# Substitutions in a nanobody designed against an acyl carrier protein

The target was an acyl carrier protein from Xanthocytophaga, possibly a single domain of it. The site comprised its N-terminus and first helix, a nearby loop, and the helical region toward its C-terminus.

Target sequence: MSQILQQLREILKEHFLIQSSVVQPSKTFESDLGMSSLEFTELVVYLEDTYNIQLSDMDLSRVRNVRDLIWCVEQTVK

Starting nanobody sequence: QVQLVESGGGLVQAGASLRLSCAASGSLSDIGYSEMGWYRQAPGKQRELVAAIFLEDDGANYADSVKGRFTISRDRAKNMVYLQMNSLKPEDTAVYYCNFEALDGDDEEESWGQGTQVTVSS

Co-folded model of the target and the binder:
């Protein structure tokens, strides 16, 4: 469970060139991290592949910040 | 190693309120990259994540089944995490477990409490 933030930071650094130090639970993907909706969709695909899961469109529509995405993954992986 | 002790469980009637407490002790630090949460497990069911609080900013998430009725919070000075449970229903009956996990890291940095029973009668 705690590994999700670490994994998210690695994906964001490697594929989106976002420094791990700015990736914190309270930060929003759009306003704080500057990600477009397309980039967010790509991020979700990386996470789904990493955890071998499928996140529902309903749950993803509720995601605004890093904390929300971690929660979605935690709910699905357990 | 963080050690967790839950309290506040009991037998109540539907519609009542309870407040669960989780006291954290040990090598706890002000690590902004940690999560504490409440899980519950009813007999014959899998354990489910009920609520979580991120220690960086006290931001919280809730399972849909409890949203609007349960509130997770904490007291930084006392190293306490609380679960305020309002409008309790029989389906909330379960053993509730407090969990701590460091988000930054080591797979070995997770702790669980022993659990506290909550029973809601109709």
């Amino acid at each position: 469970m705690s590994q999700i933030l670490q994994q998210l930071r690695e994906i964001l650094k490697e594929h989106f060139l976002i420094q791990s130090s700015v990736v914190q639970p309270s930060k929003t993907f759009e306003s704080d991290l500057g990600m477009s909706s397309l980039e967010f969709t790509e991020l979700v695909v990386y996470l789904e592949d990493t955890y071998n899961i499928q996140l529902s469109d309903m749950d993803l529509s509720r995601v605004r910040n890093v904390r929300d995405l971690i929660w979605c993954v935690e709910q699905t992986v357990k | 190693q963080v050690q967790l002790v839950e309290s506040g469980g009991g037998l109540v009637q539907a519609g009542a309120s309870l407040r669960l407490s989780c006291a954290a002790s040990g090598s706890l630090s002000d690590i902004g990259y940690s999560e504490m949460g409440w899980y519950r497990q009813a007999p014959g069911k899998q354990r489910e994540l009920v609520a979580a609080i991120f220690l960086e900013d006290d931001g919280a998430n809730y399972a849909d089944s409890v949203k609007g009725r349960f509130t997770i919070s904490r007291d930084r000075a006392k190293n306490m995490v609380y679960l305020q449970m309002n409008s309790l229903k029989p389906e909330d009956t379960a053993v509730y477990y407090c969990n701590f996990e460091a988000l930054d890291g080591d797979d070995e940095e997770e702790s669980w409490g022993q659990g506290t029973q909550v029973t809601v009668s109709s």

Every structure and every verdict on binding here was computed, not measured. Numbering is sequential along each chain, not by an antibody scheme.

Initially, the nanobody's CDR3 met the target's N-terminal region, while CDR2 and the framework lay against target Arg67 and Trp71. Each step altered the baseline, the best nanobody so far, and a substitution was carried forward only where stated.

## p.Glu56Met

In CDR2, p.Glu56Met left predicted binding about the same, so the baseline stood. Glutamate had only grazed target Gln24, Pro25 and Ser26, whereas methionine packed against the first two. The added packing brought no evident benefit.

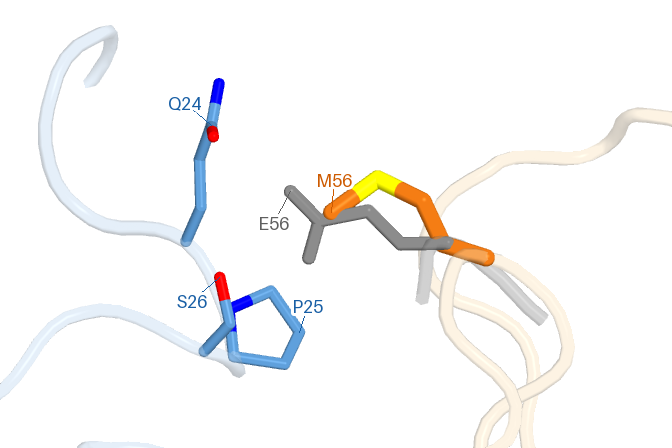
The p.Glu56Met substitution near target Gln24, Pro25 and Ser26, with the old side chain gray, the new one orange and target residues blue. Throughout, dashed lines are the polar contacts of just the one model drawn; only those that persist from model to model count as bonds in the text.

## p.Asp57Tyr and p.Asp107Ala

Together, p.Asp57Tyr in CDR2 and p.Asp107Ala in CDR3 were computed to be unfavorable. Asp57 had formed a salt bridge with target Arg67, while Asp107 only brushed target Gln3. The variant could not be placed reliably. Losing the charge pair was a plausible cause, though neither substitution was tested alone.

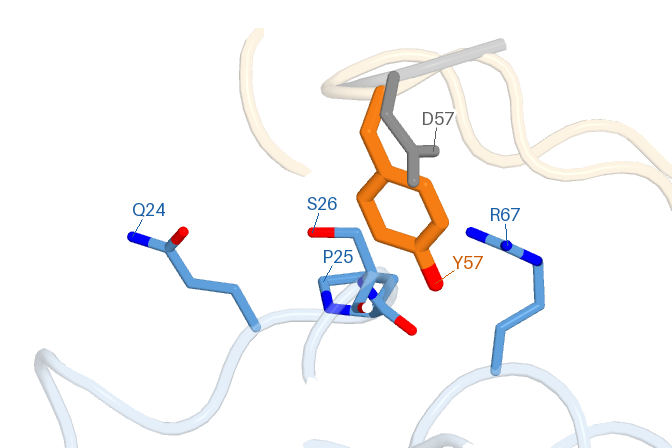
The p.Asp57Tyr variant laid onto the earlier pose, near target Ser26 and Arg67.

## p.Gly59Ile

The CDR2 substitution p.Gly59Ile gave a poorer predicted binder. Gly59 had made only slight contact with target Arg67, and the variant had no dependable pose. The loop may have needed glycine's small size or backbone freedom.

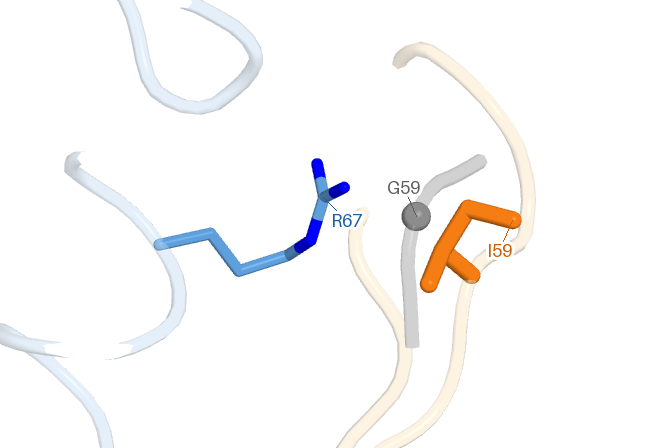
The p.Gly59Ile substitution beside target Arg67.

## p.Glu35Tyr

In CDR1, p.Glu35Tyr was predicted to make little difference and was not kept. Glu35 had sat near the like charge of target Glu74, while tyrosine packed on target Met1. However, nanobody Leu49 and Phe54 lost their packing on target Glu74 and Ile70, respectively, perhaps offsetting any relief of repulsion.

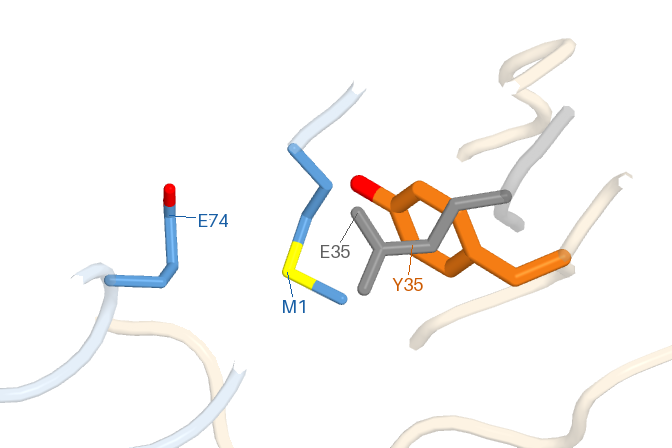
The p.Glu35Tyr substitution with target Met1 and Glu74.

## p.Ala102Ser and p.Asp104Tyr

The CDR3 pair p.Ala102Ser and p.Asp104Tyr was expected to help and entered the baseline. Where alanine had scarcely reached target Ser2, Ser102 hydrogen-bonded to target Gln3, including backbone to backbone. Position 104 traded a salt bridge with target Arg9 for packing on Leu5, Gln6 and Arg9. Nanobody Leu103 also gained a backbone hydrogen bond to target Leu5.

A broad ring can cover more of a helix than a short carboxylate, which may have compensated for the lost charge pair. The credit nevertheless belonged to both substitutions jointly.

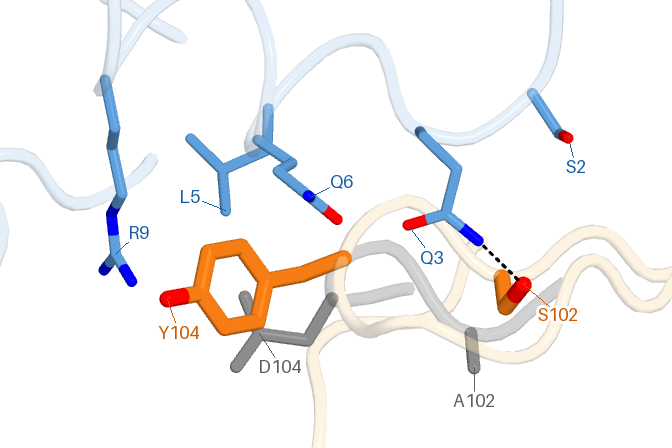
The p.Ala102Ser and p.Asp104Tyr substitutions with target Ser2, Gln3, Leu5, Gln6 and Arg9.

## p.Glu101Leu and p.Leu103Ile

With p.Glu101Leu and p.Leu103Ile in CDR3, the nanobody was predicted to bind much more weakly. Glu101 had hydrogen-bonded to the backbone of target Ser2, despite lying near the like-charged Glu74. The Leu103 backbone had bonded to target Ile4, Leu5 and Gln6. No reliable pose remained. Leucine could not replace glutamate's hydrogen bond, and isoleucine's branch near the backbone may have strained the loop.

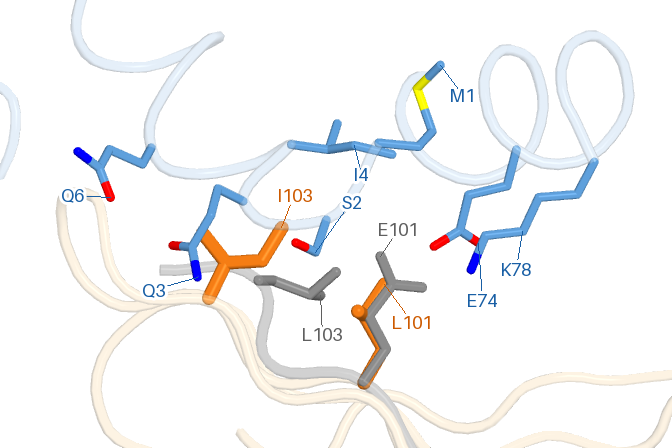
The p.Glu101Leu and p.Leu103Ile variant laid onto the earlier pose, near target Ser2, Ile4, Gln6 and Glu74.

## p.Met36Val

In CDR1, p.Met36Val was computed to be favorable and was carried forward. Neither residue touched the target consistently, so the effect was presumably indirect. Nearby, nanobody Tyr33 gave up a hydrogen bond to target Arg9 and packed on Met1 and Ser2, while nanobody Glu35 no longer lay close to target Glu74.

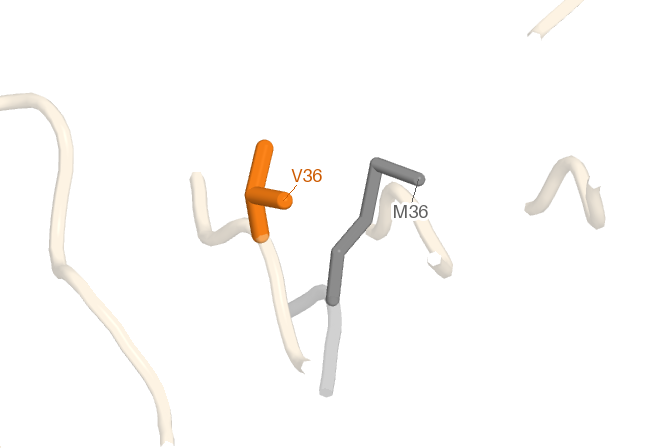
The p.Met36Val substitution, with no target residue close enough to draw.

## p.Gly59Lys and p.Asn61Glu

Combining p.Gly59Lys and p.Asn61Glu in CDR2 produced a far poorer predicted binder, with no trustworthy pose. Asn61 had hydrogen-bonded to target Asp68 and packed on Trp71. Glutamate would set a negative charge beside that aspartate, and lysine replacing Gly59 would put a positive one near target Arg67. Either could have been responsible.

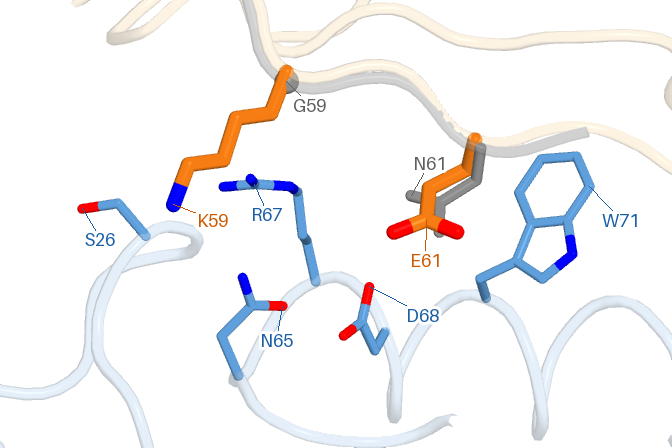
The p.Gly59Lys and p.Asn61Glu variant laid onto the earlier pose, near target Arg67, Asp68 and Trp71.

## p.Phe54Leu and p.Glu56Tyr

The CDR2 pair p.Phe54Leu and p.Glu56Tyr was expected to hurt badly. Phe54 had packed on target Met1, Pro25 and Arg67, and Glu56 had by then acquired a hydrogen bond to target Ser26. The variant's placement was uncertain. Since position 56 had earlier tolerated methionine, losing the Phe54 ring was a reasonable suspect, but tyrosine's bulk could also have interfered.

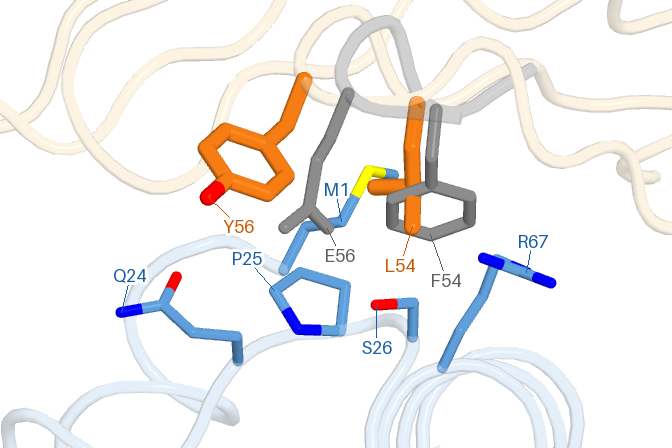
The p.Phe54Leu and p.Glu56Tyr substitutions with target Met1, Pro25, Ser26 and Arg67.

## p.Ile31Ser

With p.Ile31Ser in CDR1, the nanobody was predicted to bind more tightly and became the baseline. Neither isoleucine nor the smaller, polar serine made a steady contact with the target, so the contacts did not explain the gain.

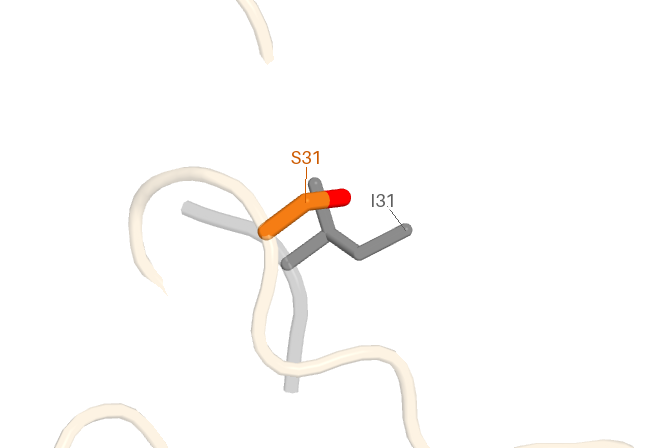
The p.Ile31Ser substitution, with no target residue within drawing range.

## p.Ser34Gly and p.Glu35Tyr

The CDR1 pair p.Ser34Gly and p.Glu35Tyr gave a better predicted binder, and both were retained. Position 34 stayed clear of the target. Glu35 had packed on target Met1, but in a shifted pose Tyr35 packed on and hydrogen-bonded to target Glu74. Nanobody Glu101 gained a salt bridge with target Lys78.

Tyrosine's hydroxyl suits a carboxylate partner, yet the same substitution had earlier been neutral. Glycine's flexibility, or the substitutions accepted in between, may have let it reach Glu74.

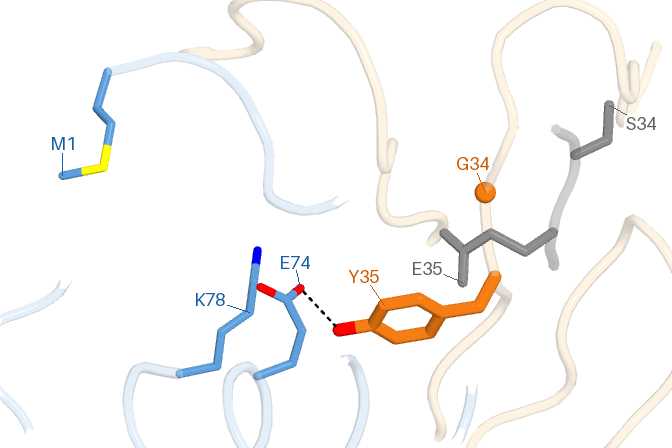
The p.Ser34Gly and p.Glu35Tyr substitutions with target Met1, Glu74 and Lys78.

## p.Asn61Asp and p.Leu103Gly

Pairing p.Asn61Asp in CDR2 with p.Leu103Gly in CDR3 was computed to be strongly unfavorable, and no pose could be trusted. Aspartate, like glutamate earlier, replaced the neutral partner of target Asp68 with a like charge. Glycine removed a side chain that had packed on target Leu5 and Ile70. Their separate costs remained unknown.

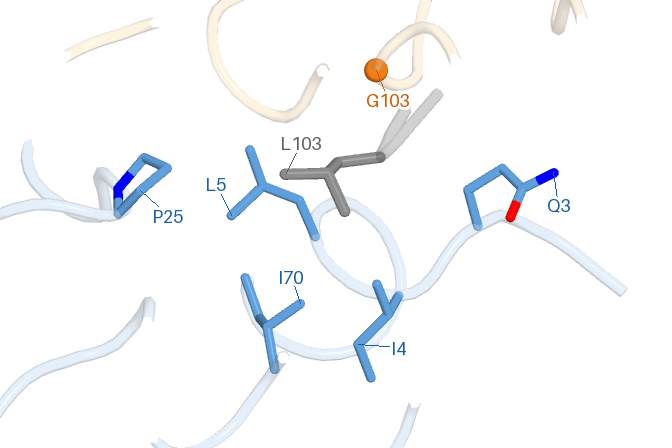
The p.Leu103Gly substitution laid onto the earlier pose, near target Leu5, Pro25 and Ile70.

## p.Asp57Thr and p.Leu103Phe

Predicted binding weakened with p.Asp57Thr in CDR2 and p.Leu103Phe in CDR3. Thr57 lacked the salt bridge to target Arg67 and only skimmed Ser26. In a shifted pose, Phe103 packed on target Ser2, Leu5 and Pro25, without leucine's contact with Ile70 or its backbone bonds to Leu5 and Gln6. The ring may have been too large for leucine's place.

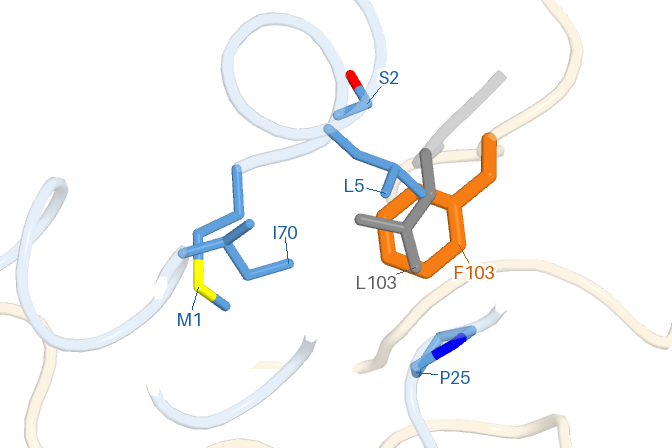
The p.Leu103Phe substitution, with the old binder laid onto the new pose, near target Ser2, Leu5, Pro25 and Ile70.

## p.Tyr33Phe and p.Gly59Ser

A much poorer predicted binder resulted from p.Tyr33Phe in CDR1 and p.Gly59Ser in CDR2. Phe33 kept tyrosine's packing on target Leu5 and Pro25 and added Met1 and Ser2, while Ser59 gained a hydrogen bond to target Arg67. But the pose shifted, separating nanobody Tyr35 from target Glu74 and nanobody Phe54 from target Ile70. The local gains apparently did not make up for those losses.

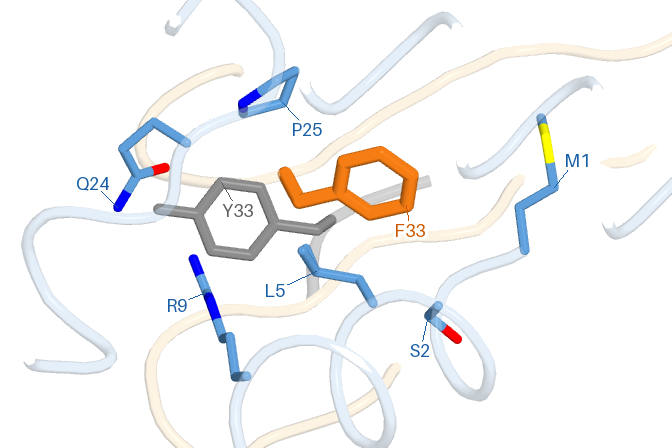
The p.Tyr33Phe substitution with target Met1, Ser2, Leu5 and Pro25.

## p.Leu103Tyr

On its own, p.Leu103Tyr in CDR3 was expected to hurt greatly. Like phenylalanine, tyrosine packed on target Ser2, Leu5 and Pro25, giving up Ile70 and the backbone bonds. The pose moved, and nanobody Tyr35 lost its hydrogen bond to target Glu74. This isolated substitution suggested that leucine's fit mattered more than a larger packing surface.

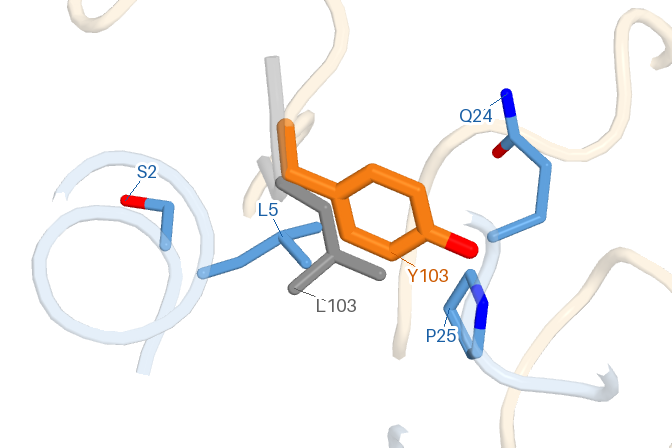
The p.Leu103Tyr substitution, with the old binder laid onto the new pose, near target Ser2, Leu5 and Pro25.

## p.Leu103Lys and p.Tyr104Lys

The CDR3 substitutions p.Leu103Lys and p.Tyr104Lys were together predicted to weaken binding sharply. As the pose shifted, Lys103 contacted only target Gln6, and Lys104 kept none of tyrosine's packing along the first helix. Positive charges were probably ill suited to a patch presenting the target's nonpolar Leu5 and basic Arg9.

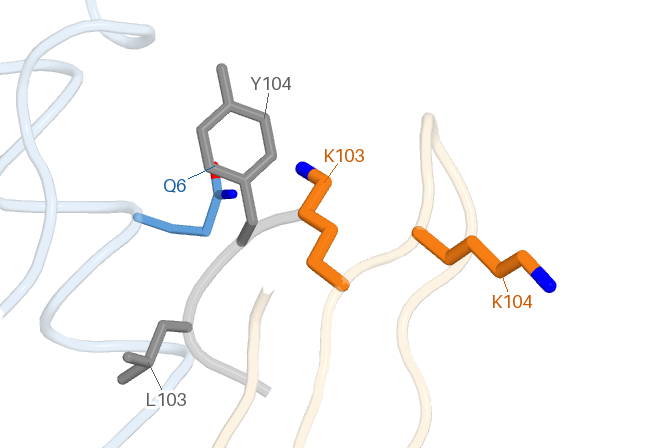
The p.Leu103Lys and p.Tyr104Lys substitutions, with the old binder laid onto the new pose, near target Gln6.

## p.Tyr33Met and p.Asp57Thr

Combining p.Tyr33Met in CDR1 with p.Asp57Thr in CDR2 was computed to be unfavorable. Tyrosine had packed on target Leu5 and Pro25, whereas methionine only grazed Leu5 and Arg9. Threonine again forfeited the salt bridge to target Arg67. Both losses may have contributed.

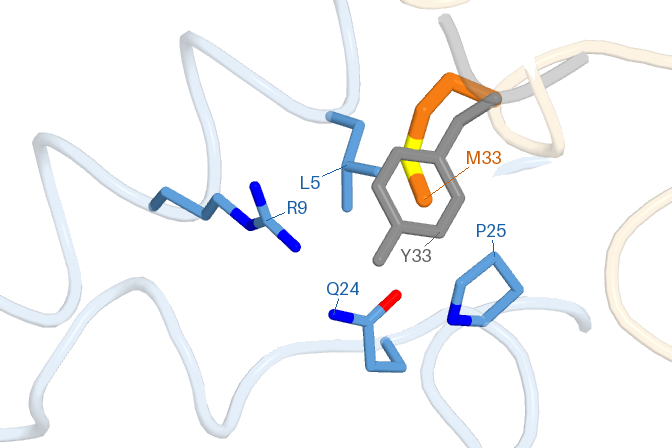
The p.Tyr33Met substitution with target Leu5, Arg9, Gln24 and Pro25.

## The resulting design

The best design carried p.Ile31Ser, p.Ser34Gly, p.Glu35Tyr, p.Met36Val, p.Ala102Ser and p.Asp104Tyr. It was a far better predicted binder than the starting nanobody, with a confidently modelled interface.

Final nanobody sequence: QVQLVESGGGLVQAGASLRLSCAASGSLSDSGYGYVGWYRQAPGKQRELVAAIFLEDDGANYADSVKGRFTISRDRAKNMVYLQMNSLKPEDTAVYYCNFESLYGDDEEESWGQGTQVTVSS

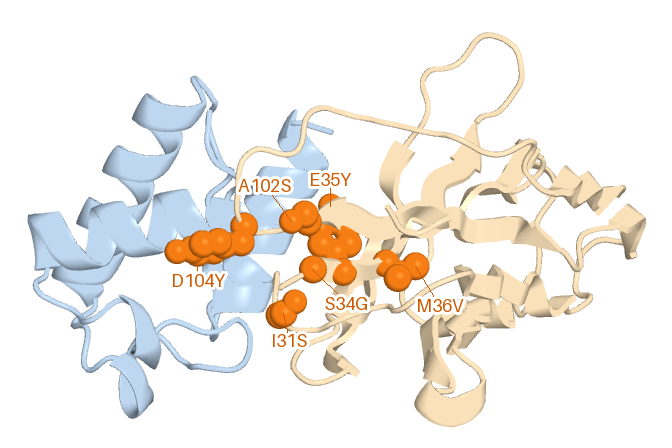
The whole final complex, with the target pale blue, the nanobody pale orange and side chains that differ from the start as orange spheres.

## What the predictions favored

At the target's first helix, the predictions favored leucine at nanobody position 103, packing on target Leu5 and Ile70 while its backbone bonded to Leu5 and Gln6. Beside it they favored Tyr104, accepted together with Ser102, and Tyr33 against target Leu5 and Pro25.

Toward the target's C-terminus, the preferred design offered an aromatic ring at 54 for target Arg67 and Ile70, an acid at 57 for Arg67, and a neutral amide at 61 for Asp68 and Trp71. Tyr35, accompanied by Gly34, paired with target Glu74, and Glu101 with target Lys78. Most of these preferences were inferred from paired substitutions. Nanobody Leu49 and Ala52 also packed on target Trp71 but were never varied. Away from direct contact, the smaller Ser31 and Val36 each improved predicted binding.

The predictions argued against replacing Leu103 or Gly59, removing the charge at 57, placing an acid at 61, or putting lysines along the target's first helix. New contacts were a poor bargain when they displaced the pose that held the established ones together.